Scientist: The target is a bacterial HEPN domain-containing protein: MTNISLAQSYLTKAKKRLKILDVLMSEAAYSDVIREAQEIVEPALKGMLRHVGIEPPHWHDVGGLLLEHRDRFPEPVLAHLEEMAAISTWLRKERELSFSGDLDFIPTAEYTLEDARKAIEGAILSVRLAEAVIPWPER

The starting design is a 64-residue minibinder: QRLAFSDEADARHLIKIFRHHNFSPEKLPVFIEVVREFIEDSEDPDARRQLEELLREAEARQRQ

Co-folded model of the target and the binder:
């Protein structure tokens, strides 16, 4: 498997996870939509970093690192980097609140359809930006 | 420093979703198709075994 294939594997998995978000939305599982959206955004952004020659750090929210290295990204991606970084930070924060104590839930966490829509649009954006950076191997 | 984006993490997420949510008859086939795609692409034997077990459970529910 080539280096391109590794980056494309991340992108393929992210795209498949988007199908899961659609199912969760139709089941009104909004808190799970937010949690799973973070699981898409983080690897998508880390894949973009890998492709432009930056080793992703261990932490979950790398949006700031993308902004720091914005000169390495093409114009369609640049237009959305600040939005994507804000979304990454938001999803990271919401996941921490939802994951407090791991398998424990936060009983006061309340998410609306609007929150879930924002999370899905953020996940879609992250995949779109990653697709703009990482060459697609098959058609 | 392990990435959360691994075959094992994928299997755990799919299993959690299946156990946590009641799928409508309309959406269960969509979920099953997603599971099959993950099995096909998986390079981790342990993750694949977990997904195959999940697939059997989901198909059994579908036959209800």
């Amino acid at each position: 498997m080539t280096n391109i294939s590794l980056a494309q594997s991340y992108l393929t998995k992210a795209k498949k996870r988007l199908k899961i978000l659609d199912v969760l939305m139709s089941e009104a599982a909004y808190s799970d939509v937010i949690r799973e959206a973070q699981e898409i955004v983080e690897p998508a952004l880390k894949g973009m970093l890998r492709h432009v020659g930056i080793e992703p750090p261990h932490w979950h929210d790398v949006g700031g690192l993308l902004l720091e290295h914005r000169d390495r990204f093409p114009e369609p991606v640049l237009a959305h980097l600040e939005e994507m970084a804000a979304i990454s930070t938001w999803l990271r924060k919401e996941r921490e609140l939802s994951f407090s104590g791991d398998l424990d839930f936060i009983p006061t966490a309340e998410y609306t359809l609007e929150d879930a829509r924002k999370a899905i649009e953020g996940a879609i954006l992250s995949v779109r930006l990653a697709e703009a950076v990482i060459p697609w191997p098959e058609r | 420093q392990r990435l959360a984006f691994s075959d094992e993490a994928d299997a755990r997420h799919l299993i959690k979703i299946f156990r946590h949510h009641n799928f409508s008859p309309e959406k269960l086939p969509v979920f099953i198709e997603v599971v099959r795609e993950f099995i096909e692409d998986s390079e981790d034997p342990d993750a694949r075994r977990q997904l195959e077990e999940l697939l059997r459970e989901a198909e059994a529910r579908q036959r209800q």

How does it sit?

Colleague: All structures and changes in binding here are predictions, not measurements. The binder lays its first two helices against the target. Its Asp7, Asp10, Glu37 and Asp41 pair with a basic patch of target Lys13, Lys16, Arg17 and Lys19, while its Leu14, Ile17, Phe23, Val30 and Val34 cover a hydrophobic patch of target Ile20, Val23 and Leu24. Residues are the binder's unless marked as the target's.

Scientist: I claim that Arg2 to Trp, His13 to Arg and Val30 to Leu improve predicted binding. Agree or disagree?

Colleague: Agree, the mutant is predicted to bind better, and becomes the parent sequence. Trp2 rests on target Tyr10, whereas Arg2 has no steady partner. Arg13 trades histidine's hydrogen bond to target Glu36 for a salt bridge to target Glu39, despite nearing the positive target Arg17. Leu30 keeps valine's contact with target Val23. Both packing and charge pairing may contribute.

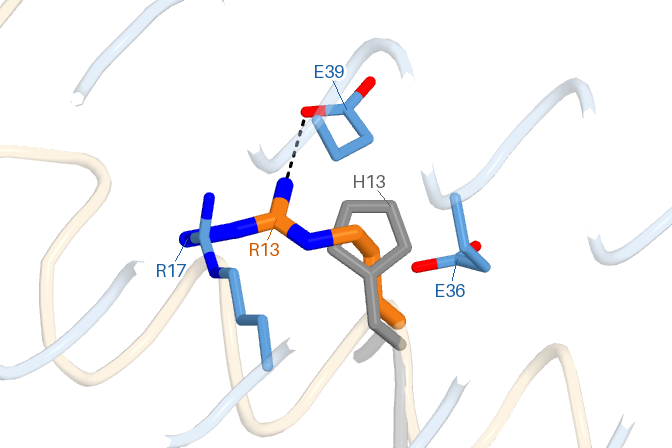
His13 to Arg, with the old side chain gray, the new one orange, and target Arg17, Glu36 and Glu39 blue. Dashes in these pictures mark polar contacts in a single prediction; only those that persist from model to model count as bonds in the text.

Scientist: Should Leu3 to Ala, His20 to Phe and Leu30 to Ile be avoided?

Colleague: As a set, yes: predicted binding drops. Phe20 loses histidine's contact with target Phe105, and target Glu27 loses hydrogen bonds from the binder's His21 and Ser24, which may explain the drop. Position 3 has no steady contact either way, and Ile30 still meets target Val23.

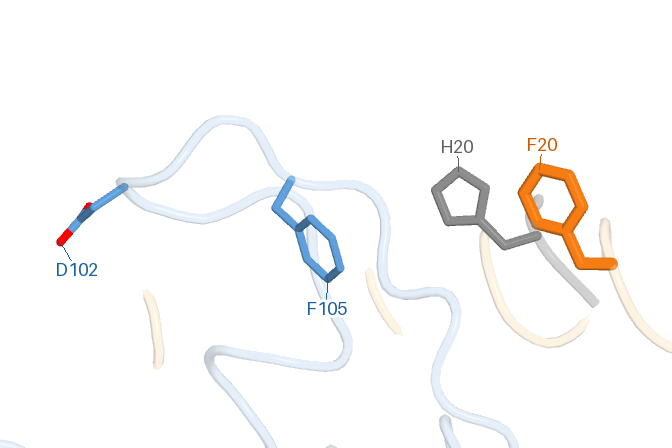
His20 to Phe, near target Asp102 and Phe105.

Scientist: Would Trp2 to Ile, His20 to Tyr and Phe38 to Glu be expected to weaken binding?

Colleague: Yes, weaker binding is predicted. Ile2 gives up target Tyr10, and Glu38 swaps packing against target Lys16 for a salt bridge to target Lys13. Tyr20 keeps target Phe105 and adds its neighbour Ile106, but the lost aromatic packing plausibly outweighs these gains.

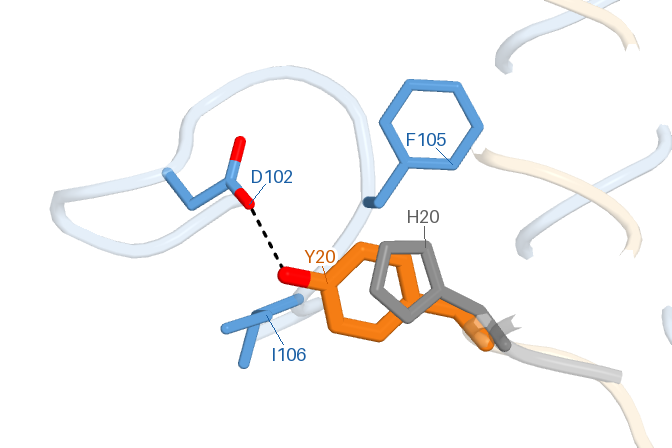
His20 to Tyr, near target Asp102, Phe105 and Ile106.

Scientist: Do Phe5 to Trp, Ala9 to Ile and Ile17 to Arg improve modelled recognition?

Colleague: No, predicted recognition is far worse. In the parent sequence, Phe5 touches target Tyr10, Ile17 touches target Glu36, and Ala9 has no steady partner. The mutant cannot be placed reliably, so there are no new contacts to explain the result.

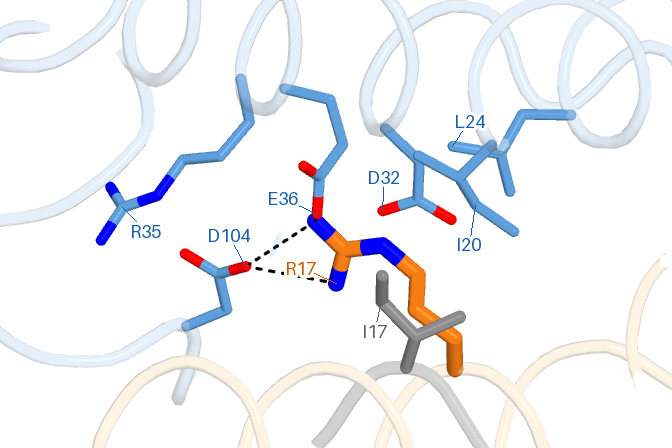
Ile17 to Arg, with target Ile20, Leu24, Asp32, Arg35 and Glu36.

Scientist: Imagine the parent sequence with only His20 to Arg, Phe23 to Leu and Glu37 to Asp. How would its predicted affinity compare?

Colleague: Computed affinity is roughly unchanged, so the parent sequence stays. Arg20 leaves target Phe105 for a salt bridge to target Asp32. Leu23 keeps target Glu27 but loses target Val23, which Phe31 now touches, and Asp37 preserves the bridge to target Lys19. Gains and losses may cancel.

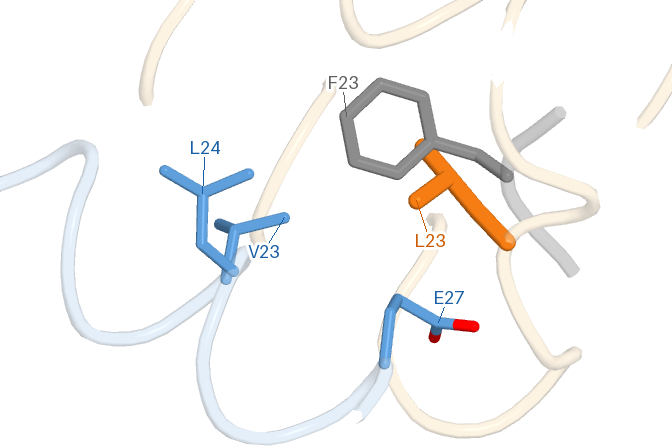
Phe23 to Leu, near target Val23, Leu24 and Glu27.

Scientist: Quick question: are Phe5 to Glu, His21 to Phe and Val34 to Ile expected to make it bind better?

Colleague: Yes, predicted binding goes up, and all three carry forward. Phe21 cannot make histidine's hydrogen bond to target Glu27, but its hydrophobic ring lies against the target's Leu24, Glu27 and Phe105. Glu5 lets go of target Tyr10, while Ile34 stays on target Lys19. The pose shifts, and Ser6 gains hydrogen bonds to target Lys13 and Arg17, so the benefit may be spread across the interface.

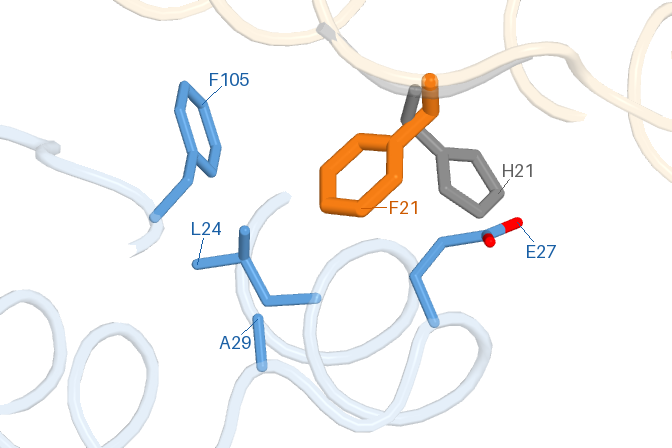
His21 to Phe, with the old binder laid onto the new pose, near target Leu24, Glu27, Ala29 and Phe105.

Scientist: I claim that Ala9 to Ser, His20 to Arg and Lys27 to Thr beat the parent sequence in predicted binding. Agree or disagree?

Colleague: Agree, the mutant is modelled to bind better and becomes the parent sequence. Arg20 again exchanges target Phe105 for a bridge to target Asp32, though close to target Arg35. Thr27 replaces lysine's polar bonds to target Ser26 and Glu27 with packing against target Val23 and Ser26. Position 9 stays out of contact. Threonine's methyl group may suit the hydrophobic patch's edge, but its effect is not isolated.

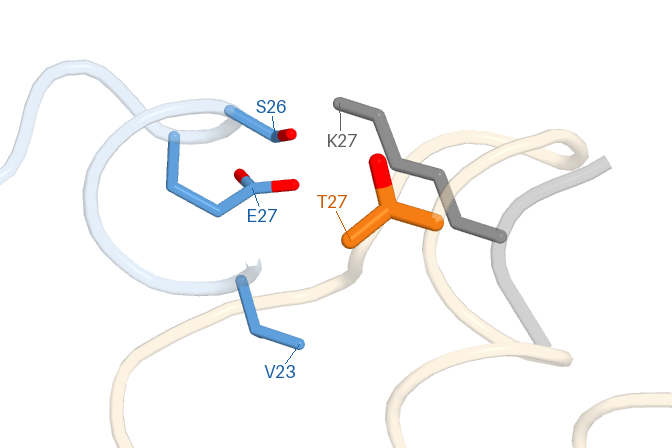
Lys27 to Thr, near target Val23, Ser26 and Glu27.

Scientist: Should Ser6 to Tyr, Arg20 to His and Phe38 to Gln be avoided?

Colleague: Together, yes: predicted binding drops sharply. Tyr6 lies against target Lys13, Arg17 and Pro43 without serine's hydrogen bonds. His20 returns to target Phe105, giving up the bridge to target Asp32. Gln38 only grazes target Lys13, whereas phenylalanine covers target Lys16, Arg17 and Ile20. Any of these losses could matter.

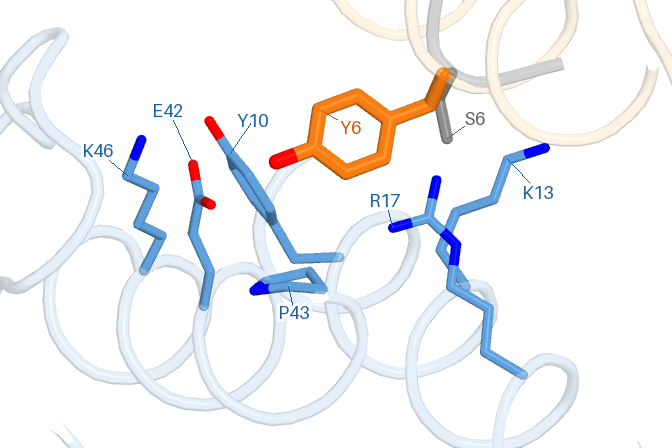
Ser6 to Tyr, near target Tyr10, Lys13, Arg17 and Pro43.

Scientist: Would Asp7 to Trp, Arg13 to Tyr and Glu37 to Asp be expected to weaken binding?

Colleague: Yes, much weaker binding is predicted. The pose shifts, and Trp7 meets target Leu6 and Ser9 instead of bridging to target Lys13. Tyr13 leans on target Arg17 and replaces the salt bridge to target Glu36 with a hydrogen bond. Asp37 still pairs with target Lys19, so the charge pairs lost at positions 7 and 13 seem likelier causes.

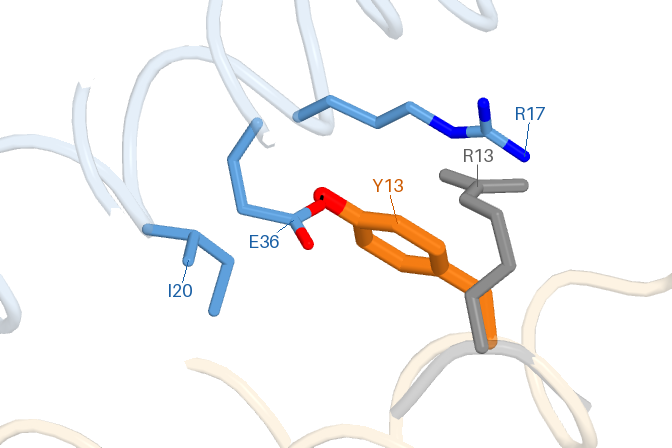
Arg13 to Tyr, with the old binder laid onto the new pose, near target Arg17, Ile20 and Glu36.

Scientist: Do Phe23 to Leu, Phe31 to Gly and Glu37 to Asp improve predicted recognition?

Colleague: No, modelled recognition worsens greatly. Positions 23 and 31 both lose target Val23, while Asp37 keeps its bridge to target Lys19. Leu23 and Asp37 appear together in the earlier neutral mutant, so suspicion falls on Gly31, which removes a ring and may destabilize the second helix. The backgrounds differ, though.

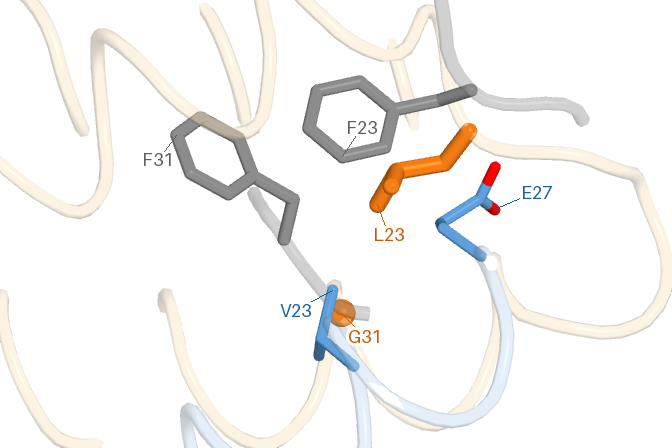
Phe23 to Leu and Phe31 to Gly, near target Val23 and Glu27.

Scientist: Imagine changing only Asp10 to Glu, Ile34 to Val and Asp41 to Leu. How would computed affinity compare?

Colleague: Predicted affinity is lower. Glu10 retains the bridges to target Lys13 and Arg17, but the smaller Val34 no longer reaches target Ile20. Leu41 touches target Thr12 and Lys16 without aspartate's salt bridge to that lysine. Either the lost packing or the lost charge could be responsible.

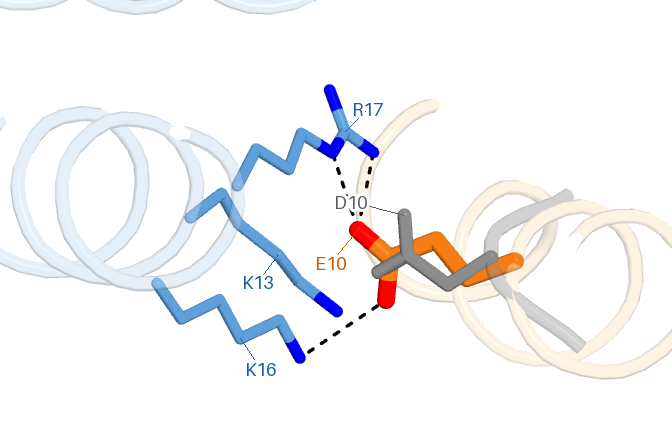
Asp10 to Glu, near target Lys13, Lys16 and Arg17.

Scientist: Quick question: do Lys16 to Tyr, Pro29 to Ala and Glu57 to Gln help predicted binding?

Colleague: Yes, computed binding goes up, and this becomes the parent sequence. Tyr16 trades lysine's salt bridge with target Asp104 for packing against target Phe105 and a hydrogen bond to its backbone. Arg12 also gains contact with target Leu103. A ring with a hydroxyl may suit this target loop. Positions 29 and 57 have no steady contacts before or after, although replacing proline could steady the second helix.

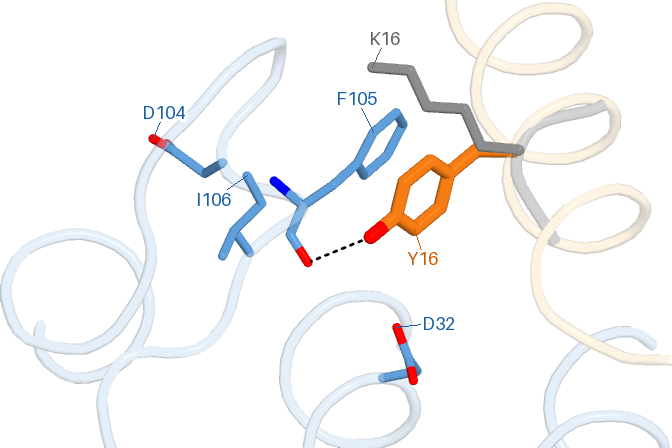
Lys16 to Tyr, near target Asp32, Asp104, Phe105 and Ile106.

Scientist: I claim that Gln1 to Asn, Thr27 to Lys and Ala47 to Gly improve computed binding. Agree or disagree?

Colleague: Disagree; the mutant is predicted to bind worse. Lys27 regains its salt bridge to target Glu27 and hydrogen bond to the backbone of target Ser26, but positions 27 and 31 both lose target Val23. That packing may be worth more than the polar bonds. Positions 1 and 47 remain out of contact, though glycine could weaken the third helix.

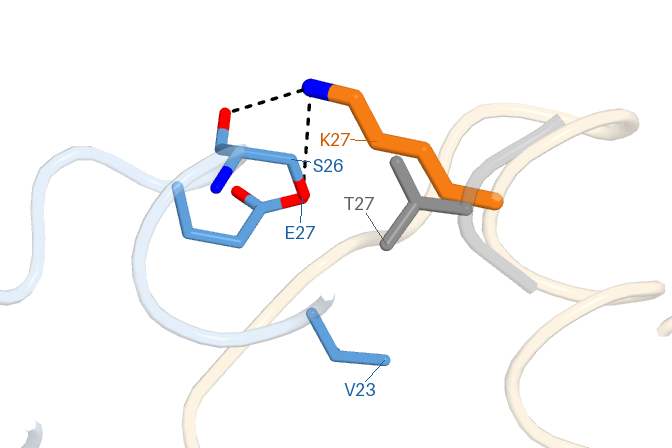
Thr27 to Lys, near target Val23, Ser26 and Glu27.

Scientist: Should Thr27 to Lys be avoided when combined with Val35 to Ile and Ser42 to Val?

Colleague: Yes, predicted binding drops. Lys27 makes the same exchange, and now Leu30 and Phe31 both leave target Val23. Positions 35 and 42 have no steady partners either way. Two predicted losses involving Lys27 suggest that threonine suits this site better, though neither mutant tests it alone.

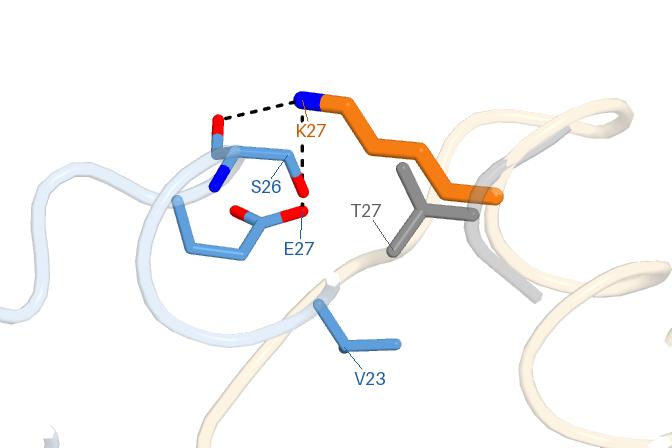
Thr27 to Lys, beside target Val23, Ser26 and Glu27.

Scientist: Would Phe23 to Leu, Glu26 to Asp and Glu37 to Ser be expected to weaken binding?

Colleague: No, comparable binding is predicted, and the parent sequence stays. Leu23 loses target Val23, Ser37 trades the bridge to target Lys19 for a hydrogen bond to target Lys16, and position 26 remains out of contact. Target Asp32 loses its bridge to the binder's Arg20 but gains a hydrogen bond from Tyr16. The new bonds may compensate.

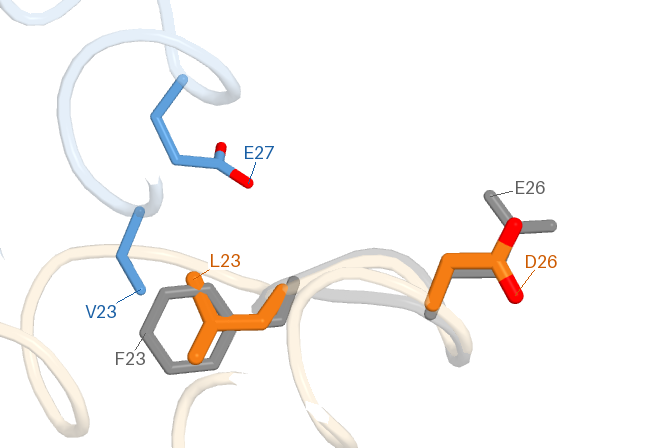
Phe23 to Leu and Glu26 to Asp, with target Val23 and Glu27.

Scientist: Do Tyr16 to Pro, Phe21 to Ser and Ser24 to Leu improve modelled recognition?

Colleague: No, predicted recognition worsens. Pro16 loses tyrosine's hold on target Phe105 and may distort the first helix. Ser21 only brushes target Glu27, whereas phenylalanine rests on target Glu27 and Ala29. Position 24 stays marginal, so losing the two rings is a plausible cause.

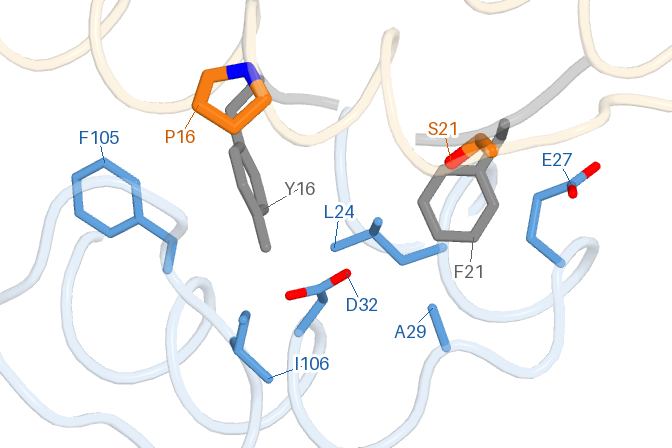
Phe21 to Ser and Tyr16 to Pro, with target Leu24, Glu27, Ala29 and Phe105.

Scientist: Which design is best overall?

Colleague: The mutant that adds Tyr16, Ala29 and Gln57 is predicted to bind far better than the start, with a confidently modelled interface. It inherits Trp2, Glu5, Ser9, Arg13, Arg20, Phe21, Thr27, Leu30 and Ile34, giving: QWLAESDESDARRLIYIFRRFNFSPETLALFIEIVREFIEDSEDPDARRQLEELLRQAEARQRQ

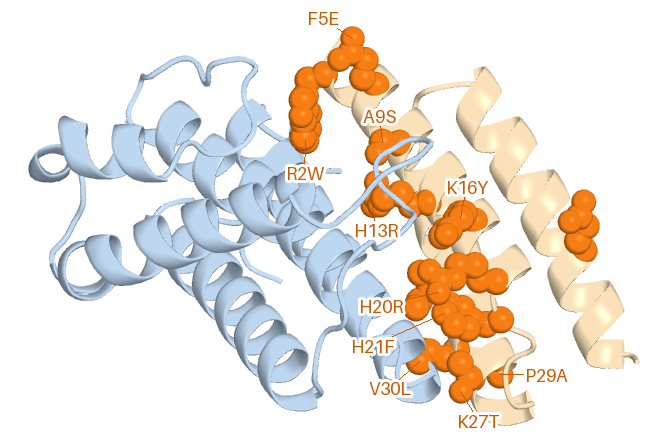
The whole final complex, with the target pale blue, the binder pale orange and side chains that differ from the start as orange spheres.

Scientist: What does this target want from a binder?

Colleague: Since the mutations come in groups, individual preferences are inferences. Against the basic patch, the predictions favor acids at binder positions 7, 10 and 41, a small hydrogen-bonding Ser6, and the aromatic Trp2 and Phe38. Over the hydrophobic patch and its rim, they favor nonpolar cover from Leu14, Ile17, Phe21, Leu30, Phe31 and Ile34, with a compact Thr27. They also favor positive charges, Arg13 facing target Glu36 and Glu39 and Arg20 facing target Asp32, plus the ring of Tyr16 against target Phe105. Positions 23 and 37 appear more tolerant.

The predictions disfavor replacing the paired charges at 7, 13 and 41 with bulky neutral side chains, removing the rings at 2, 16, 21, 31 and 38, and putting glycine or proline into the contacting helices. They also caution against gaining a salt bridge at the cost of packing, as with Lys27 or Glu38.